# An antibody Fv against a ThiS family protein

The target was a ThiS family protein from Bacillota, or possibly one domain of it. ThiS proteins are small sulfur carriers with a ubiquitin-like fold. The site lay mainly on its beta strands and adjoining loops.

Target sequence: MAKVTVKLFGVMRLDSKISGAQIEIERISDIFNVLNENIKSEAPQEKLLSFNDAVVFVNGERCKKKSFKPSNGDEIWLMSPSSGG

Starting antibody: VH: DVQLQESGPSLVKPSQTLSLTCSVTGDSIDDDIWSWIRKFPGNRLEYMGYVLIDGESGYNPSLKSRISITRDTSKNQYYLDLNSVTTEDTATYYCANYALYYWGQGTLVTVSA VL: DIVLTQSPATLSVTPGNSVSLSCRASQSINHLLHWYQQKSHESPRLLIKYASERMSGIPSRFSGSGSGTDFTLSINSVETEDFGMYFCQQPKGFLRTFGGGTKLEIK

In silico complex, binder last:
Amino acid sequence: MAKVTVKLFGVMRLDSKISGAQIEIERISDIFNVLNENIKSEAPQEKLLSFNDAVVFVNGERCKKKSFKPSNGDEIWLMSPSSGG
Amino acid sequence: DVQLQESGPSLVKPSQTLSLTCSVTGDSIDDDIWSWIRKFPGNRLEYMGYVLIDGESGYNPSLKSRISITRDTSKNQYYLDLNSVTTEDTATYYCANYALYYWGQGTLVTVSA
Amino acid sequence: DIVLTQSPATLSVTPGNSVSLSCRASQSINHLLHWYQQKSHESPRLLIKYASERMSGIPSRFSGSGSGTDFTLSINSVETEDFGMYFCQQPKGFLRTFGGGTKLEIK
Repeated sequence: MAKVTVKLFGVMRLDSKISGAQIEIERISDIFNVLNENIKSEAPQEKLLSFNDAVVFVNGERCKKKSFKPSNGDEIWLMSPSSGG
Repeated sequence: DVQLQESGPSLVKPSQTLSLTCSVTGDSIDDDIWSWIRKFPGNRLEYMGYVLIDGESGYNPSLKSRISITRDTSKNQYYLDLNSVTTEDTATYYCANYALYYWGQGTLVTVSA
Repeated sequence: DIVLTQSPATLSVTPGNSVSLSCRASQSINHLLHWYQQKSHESPRLLIKYASERMSGIPSRFSGSGSGTDFTLSINSVETEDFGMYFCQQPKGFLRTFGGGTKLEIK
């Protein structure tokens, strides 16, 4: 388990109503479980988050594996894909 | 197998705009954040700024009024514009991804009358 | 604003000897420090990420240690190919920052 800071940007931030959180997780996919429980509780009308719909960065490094295990103090960014054009 | 290549003029006159292009192959610029860095004579590195995957940019405060970083996803390129240059802007300019794992080979830009 | 201070500015060494390069951060950055090598006429190359994680293809004579504010790059048995500039870099926050560098040169 690692204590991480998660930040959401752009459409991910707007749709979730979450700008950031400090959470404890084992792997990147756990972020979506934790944040989605918060969305269900605090903003049930909003869409849930999916790893497949996000562009994920760990300390500025593009992360393409939802099974990646972060370290304590890592900063994780969730961004929306570019919509083209 | 990601490759970056800087291109642009090697000589720019004071007060003009320095404009450089970074061409990226082996990856889509839509999938990462991209950076410009420069190395001064005397080997000091300066991180200049970045462009996010949504096209928003962030800049070193020391350059904020003079710098613009933009991209063109259809060409898989991103750009540096540095306005109102002086001889103190003489440096080797590098493009790189945001994590600074992949670097271009660098291009020397001399600002001289 | 996070300032990275590298010391010494220049380090002269005879090949075969070992050296340590220092990087100090103005505030704690946990393990978030990278080490780069730049040889003449080359682009910077990432040696060590996250204070101690050696990149694939980097010789085992390179190692990194430290956390918080004090970090060290160690080179055991320096080889002639190791001479050049070494930079520390922090990836915390939006803007990356570099140390002033250490020049490793032949004694």

Every structure and change in binding described here came from computer prediction, and none was measured in the lab. Antibody residues are marked HC (heavy chain) or LC (light chain), and unmarked residues belong to the target. Numbering runs sequentially along each chain.

At the start, HC Ile33, HC Ile53, HC Tyr98 and LC Phe94 covered a hydrophobic patch made of the target's Phe9, Val55, Phe57, Trp77 and Met79. Other antibody residues reached polar loop residues, including Asn59, Glu61 and Asp74. Each step mutated the incumbent, meaning the best design so far, and was judged against it.

Step 1. The mutations were HC Asp30Thr, HC Tyr101Ile and LC Asn30Tyr. HC Asp30 in CDR-H1 had rested against Ser82, HC Tyr101 in CDR-H3 had touched and hydrogen-bonded to Glu61, and LC Asn30 in CDR-L1 had grazed Gly73. Predicted binding improved, and all three were kept. HC Thr30 stayed on Ser82, HC Ile101 met Glu61 without the hydrogen bond, and LC Tyr30 lay across Asn72 and Gly73. HC Ile53 also gained contact with Phe57 and a backbone hydrogen bond to Ser82. Glycine leaves room for a ring to approach the backbone, which may have helped, though no mutation was tested alone.

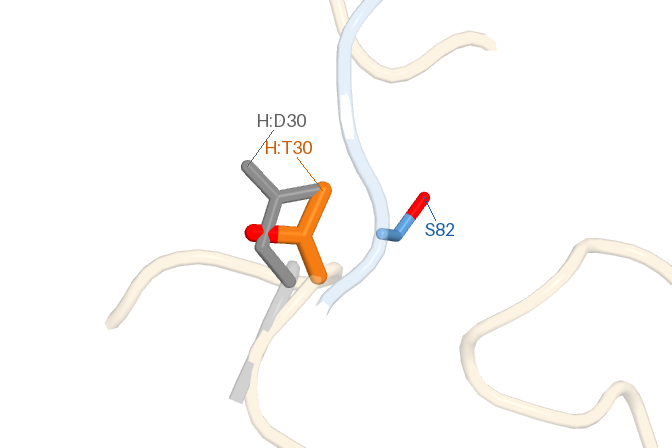
HC Asp30Thr beside Ser82, with the old side chain gray, the new one orange and the target blue. Throughout, dashed lines are the polar contacts of just the one model drawn; the text counts only contacts that most of the models share.

Step 2. HC Asp31Leu was paired with HC Ile101Leu. The aspartate, in CDR-H1, had made a backbone hydrogen bond to Arg62, and the isoleucine had leaned on Glu61. Predicted binding was essentially unchanged, so the incumbent stayed. The backbone bond survived, as such bonds often do when a side chain changes. HC Leu101 lost steady contact, and light-chain packing on Gly73 and Asn59 loosened, apparently at little cost.

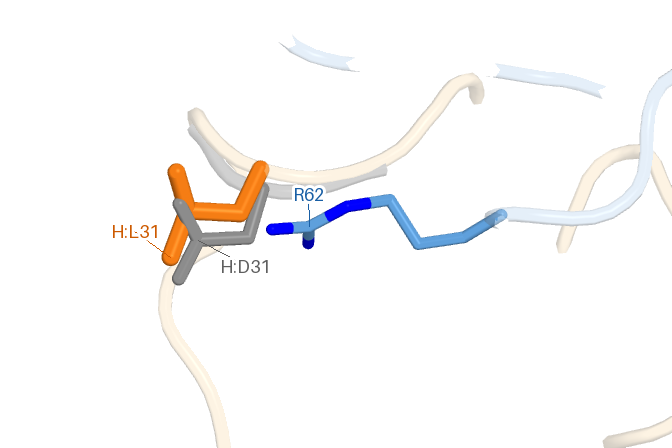
HC Asp31Leu with target Arg62.

Step 3. HC Asp31Ala and HC Ala99Tyr replaced the backbone partner of Arg62 and a small CDR-H3 residue nestled against Glu61. Predicted binding was sharply reduced, and both were dropped. HC Ala31 kept the backbone bond. HC Tyr99 touched Gly60 and hydrogen-bonded to Glu61, but Glu61 lost its salt bridge to LC Lys49 and its contact with HC Ile101. The bulky ring was the likelier culprit, perhaps because it displaced the glutamate's existing partners.

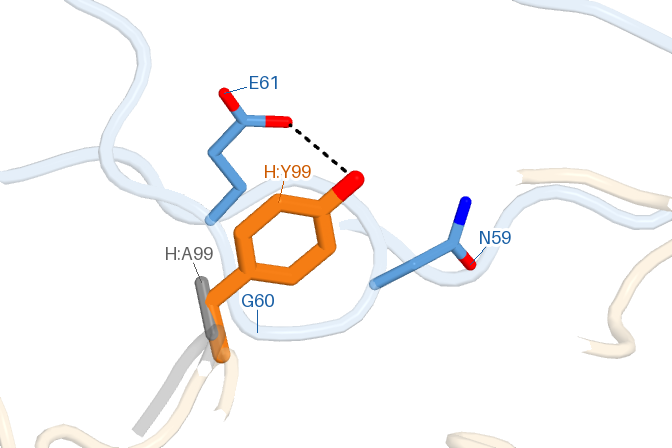
HC Ala99Tyr with target Asn59, Gly60 and Glu61.

Step 4. HC Asp54Gly removed a CDR-H2 side chain that had no lasting contact with the target. Predicted binding hardly moved, and the incumbent stood. The glycine made no stable contact either, suggesting that this position contributed little.

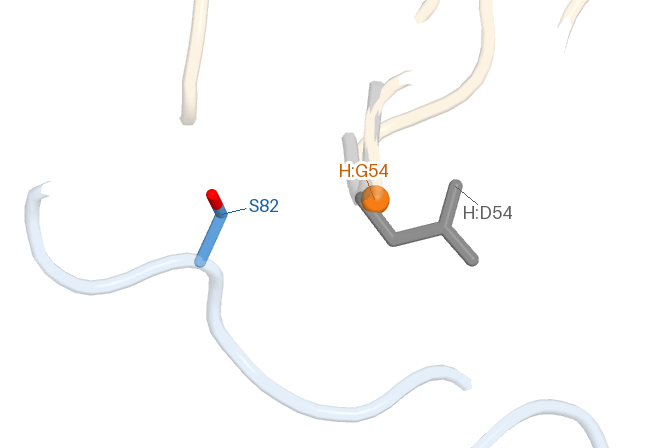
HC Asp54Gly with target Ser82.

Step 5. LC Tyr50Lys replaced a CDR-L2 ring that had lain against Asn59 and hydrogen-bonded to it. With predicted binding about the same, the mutation was not kept. The lysine instead formed a hydrogen bond to Ser71 and a salt bridge with Asp74. Elsewhere, LC Gly93 gained a backbone bond to Glu75, while HC Ile33 left Met79. Gains and losses probably cancelled.

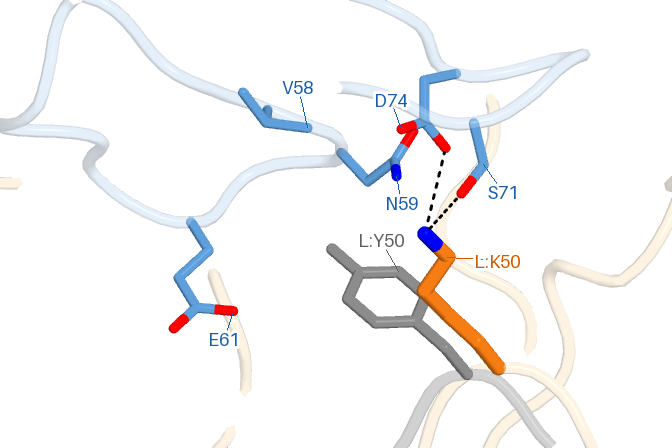
LC Tyr50Lys with target Val58, Asn59, Glu61, Ser71 and Asp74.

Step 6. HC Asp54Ser came with LC Lys49Arg. The aspartate had no regular partner, whereas the lysine, a framework residue, had formed a salt bridge with Glu61. Predicted binding remained level, and neither was adopted. The serine stayed unengaged and the arginine preserved the bridge, so either positive side chain seemed adequate.

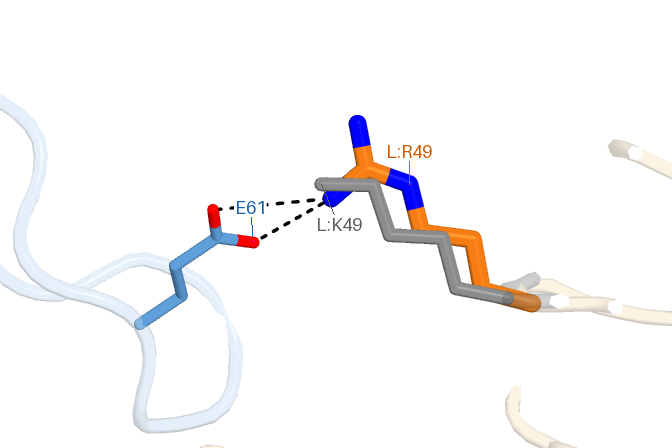
LC Lys49Arg with target Glu61.

Step 7. LC His31Arg and LC Phe94Glu changed CDR-L1 and CDR-L3. The histidine had touched Ser71 and hydrogen-bonded to Asp74, and the phenylalanine had sat on Phe9 and Trp77. The pair improved predicted binding and joined the incumbent. LC Arg31 hydrogen-bonded to Ser71 and formed a salt bridge with Asp74, while LC Glu94 bridged to Lys7 and still touched Trp77. HC Leu52 met Phe9, LC Pro91 replaced LC Leu32 against Asn59, and LC Gly93 made a backbone bond to Glu75, although heavy-chain hydrogen bonds to Ser82 disappeared. Matching the charges around the hydrophobic patch plausibly helped, but the credit could not be divided.

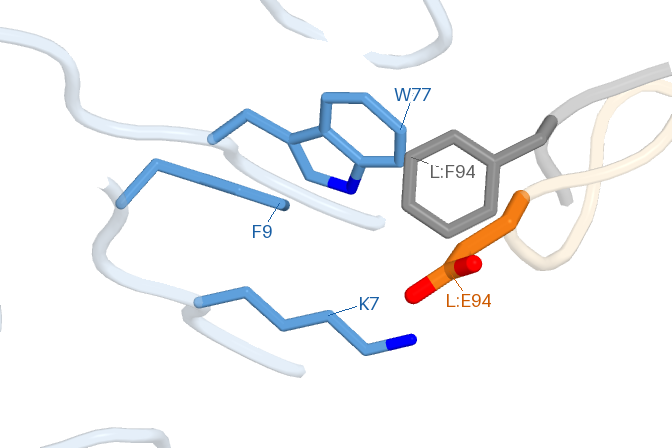
LC Phe94Glu with target Lys7, Phe9 and Trp77.

Step 8. HC Asp32Asn, HC Ile53Leu and LC Tyr30Phe were made together. The CDR-H1 aspartate had brushed Phe57 and Gly60, the CDR-H2 isoleucine had covered Val55, Phe57 and Met79, and the tyrosine had lain on Asn72 and Gly73. Predicted binding was practically unchanged, and the incumbent remained. Each replacement kept its predecessor's contacts, though LC Pro91 left Asn59. The tyrosine's hydroxyl therefore appeared dispensable.

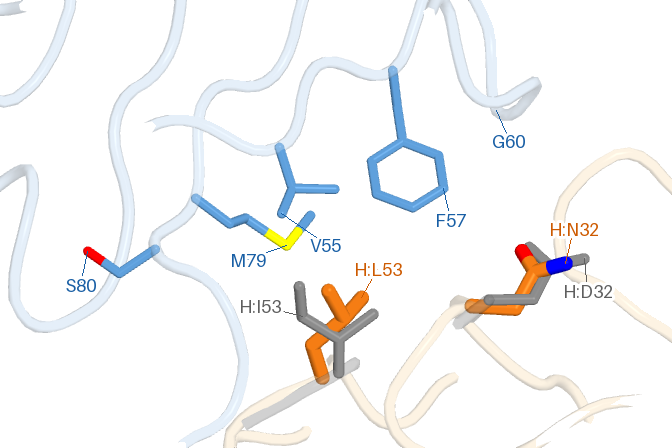
HC Ile53Leu and HC Asp32Asn with target Val55, Phe57, Gly60, Met79 and Ser80.

Step 9. This step combined HC Ile53Pro, HC Tyr98Trp and LC Leu32Phe. The isoleucine had spanned Val55, Phe57 and Met79, the CDR-H3 tyrosine had touched Gly60 and Trp77, and the CDR-L1 leucine had met Gly73. A large reduction in predicted binding ruled the set out. Proline retained only Met79, tryptophan kept the tyrosine's partners, and phenylalanine added Asn59. HC Asp31 gained a salt bridge with Arg62, but LC Tyr30 came off its target loop and LC Tyr50 lost its hydrogen bond to Asn59. Poorer hydrophobic coverage, crowding by larger rings, or both could have been responsible.

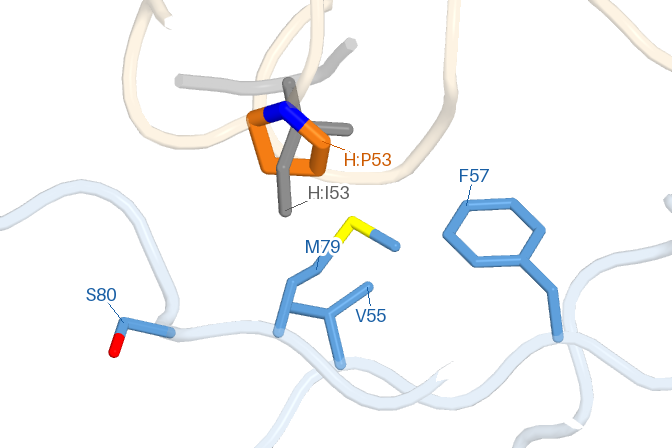
HC Ile53Pro with target Val55, Phe57, Met79 and Ser80.

Step 10. LC Tyr30Asn, LC Arg31His and LC Glu94Phe restored the starting light chain. The outgoing residues had engaged Asn72 and Gly73, Ser71 and Asp74, and Lys7 and Trp77, respectively. Predicted binding was reduced, so the incumbent held. Asparagine only skimmed Gly73, histidine hydrogen-bonded to Asp74, and phenylalanine returned to Phe9 and Trp77. The salt bridges and neighboring contacts gained in step 7 vanished, supporting the value of these light-chain residues as a group.

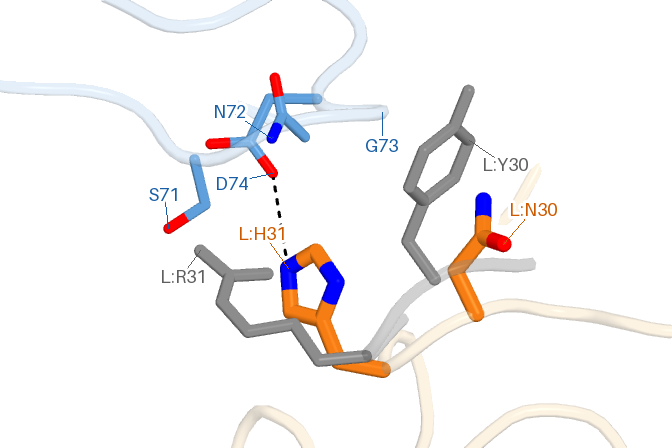
LC Arg31His and LC Tyr30Asn with target Ser71, Asn72, Gly73 and Asp74.

Step 11. HC Ile53Thr and HC Tyr98Lys altered the residue covering Val55, Phe57 and Met79 and the one against Gly60 and Trp77. There was no appreciable change in predicted binding, and neither was retained. Threonine lost only Val55, while lysine kept the tyrosine's contacts, presumably through its hydrocarbon stem. The bridge from LC Glu94 to Lys7 also disappeared, suggesting that it was not essential by itself.

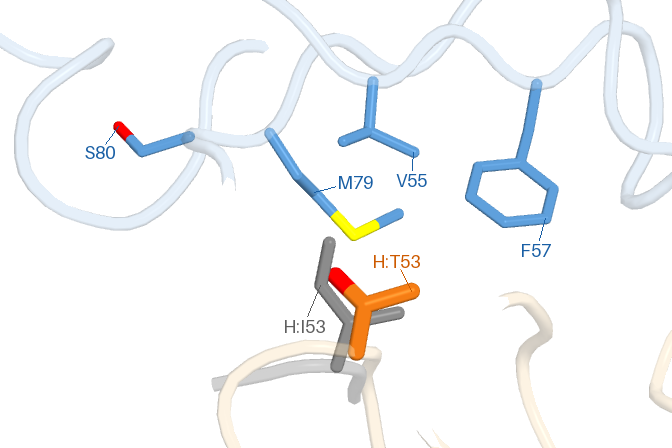
HC Ile53Thr with target Val55, Phe57, Met79 and Ser80.

Step 12. HC Asp32Trp accompanied HC Ile53Met. The aspartate had scarcely reached Phe57 and Gly60, and the isoleucine had rested on Val55, Phe57 and Met79. Predicted binding was greatly reduced, and the pair was discarded. Tryptophan lay against Arg62, and methionine kept the old contacts while adding Pro81. The contacts did not explain the loss, although tryptophan's bulk may have strained CDR-H1.

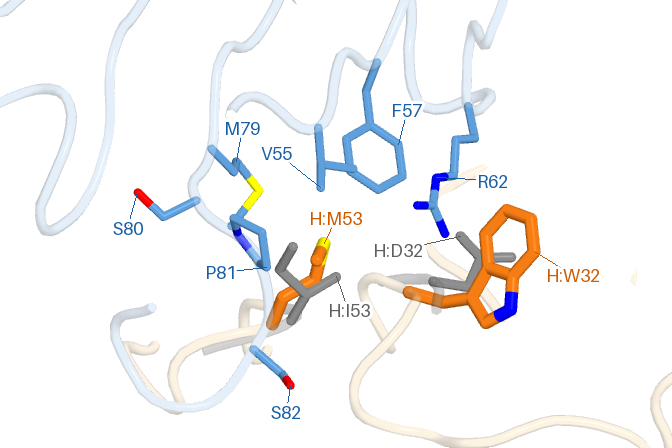
HC Ile53Met and HC Asp32Trp with target residues including Val55, Phe57, Arg62, Met79 and Pro81.

Step 13. HC Ile33Thr was combined with LC Pro91Glu. The CDR-H1 isoleucine had pressed against Phe57, Trp77 and Met79, and the CDR-L3 proline against Asn59. Predicted binding fell steeply, leaving the incumbent in place. The variant could not be placed reliably on the target, so its contacts were unknown. A polar group in the hydrophobic center, or a charge replacing a loop-shaping proline, might each have been disruptive.

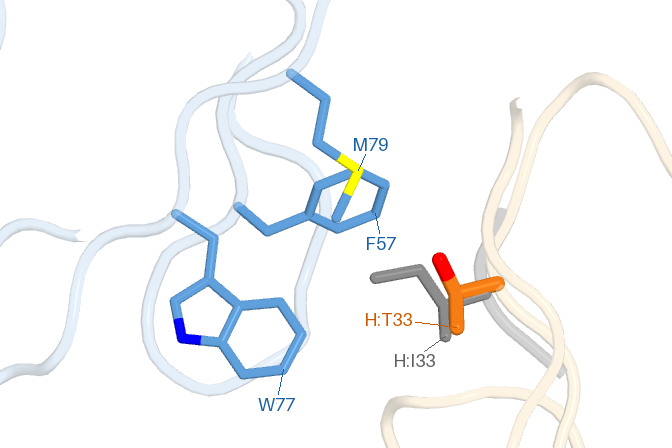
HC Ile33Thr, overlaid on the incumbent's pose, with target Phe57, Trp77 and Met79.

Step 14. HC Tyr98His changed the CDR-H3 ring that had touched Gly60 and Trp77. This single mutation improved predicted binding and was carried forward. Histidine stayed on Trp77, while neighboring HC Ala99 took over Gly60. A compact ring may have let the loop settle closer, which would fit the lack of gain in the variants carrying the longer lysine or larger tryptophan.

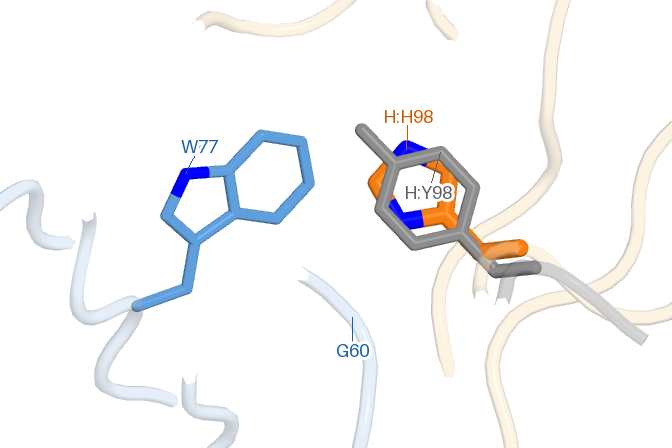
HC Tyr98His with target Gly60 and Trp77.

Step 15. The mutations were HC Leu52Ile, HC Ile101Pro and LC Tyr30Val. The CDR-H2 leucine had touched Phe9, Trp77 and Met79, the isoleucine Glu61, and the tyrosine Asn72 and Gly73. Predicted binding was strongly reduced, and none was kept. HC Ile52 lost Trp77, HC Pro101 had no lasting contact, LC Val30 hardly reached its target loop, and LC Pro91 left Asn59. These losses probably outweighed new packing of HC Tyr50 on Phe9 and LC Glu94 on Lys7.

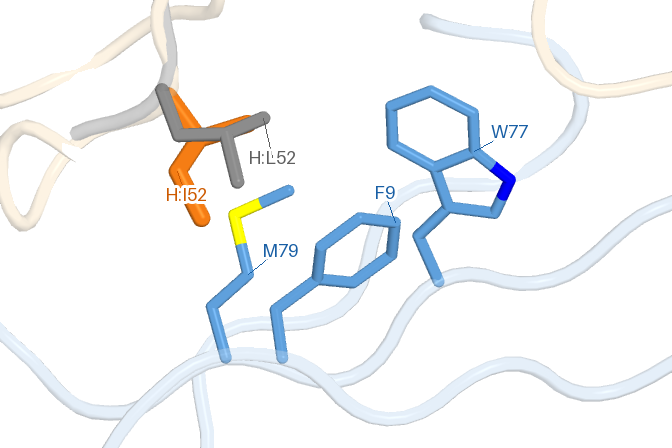
HC Leu52Ile with target Phe9, Trp77 and Met79.

The best design came from step 14, with predicted binding greatly improved over the start and a confidently modelled interface. It carried HC Asp30Thr, HC Tyr98His, HC Tyr101Ile, LC Asn30Tyr, LC His31Arg and LC Phe94Glu.

Final antibody: VH: DVQLQESGPSLVKPSQTLSLTCSVTGDSITDDIWSWIRKFPGNRLEYMGYVLIDGESGYNPSLKSRISITRDTSKNQYYLDLNSVTTEDTATYYCANHALIYWGQGTLVTVSA VL: DIVLTQSPATLSVTPGNSVSLSCRASQSIYRLLHWYQQKSHESPRLLIKYASERMSGIPSRFSGSGSGTDFTLSINSVETEDFGMYFCQQPKGELRTFGGGTKLEIK

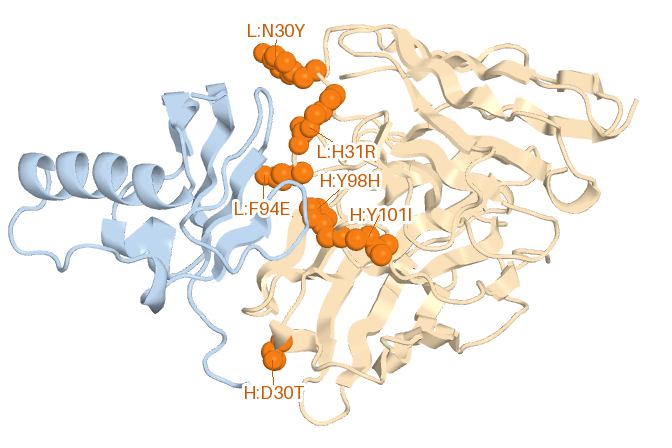
The final complex, with the target pale blue, the antibody pale orange and side chains differing from the start as orange spheres.

Against this target, the predictions favored aliphatic side chains at HC 33, HC 52 and HC 53 over the patch of Phe9, Val55, Phe57, Trp77 and Met79, with leucine or threonine tolerated at HC 53. Histidine at HC 98, against Trp77, was the only gain traced to a single mutation. Beside it, the preferred design had a small alanine at HC 99 on Gly60 and isoleucine at HC 101 on Glu61.

Around that center, the predictions favored an aromatic ring at LC 30 over Asn72 and Gly73, along with complementary charges: positive at LC 31 for Asp74 and LC 49 for Glu61, and negative at LC 94 for Lys7. HC Glu56 also paired with Arg13 but was never varied, while HC 54 and LC 50 tolerated the changes tried. Although tested only in combinations, the changes to avoid were bulky rings at HC 32 or HC 99, enlarged rings or side chains at HC 98 and LC 32, proline at HC 53 or HC 101, and polar replacements for HC Ile33 and LC Pro91.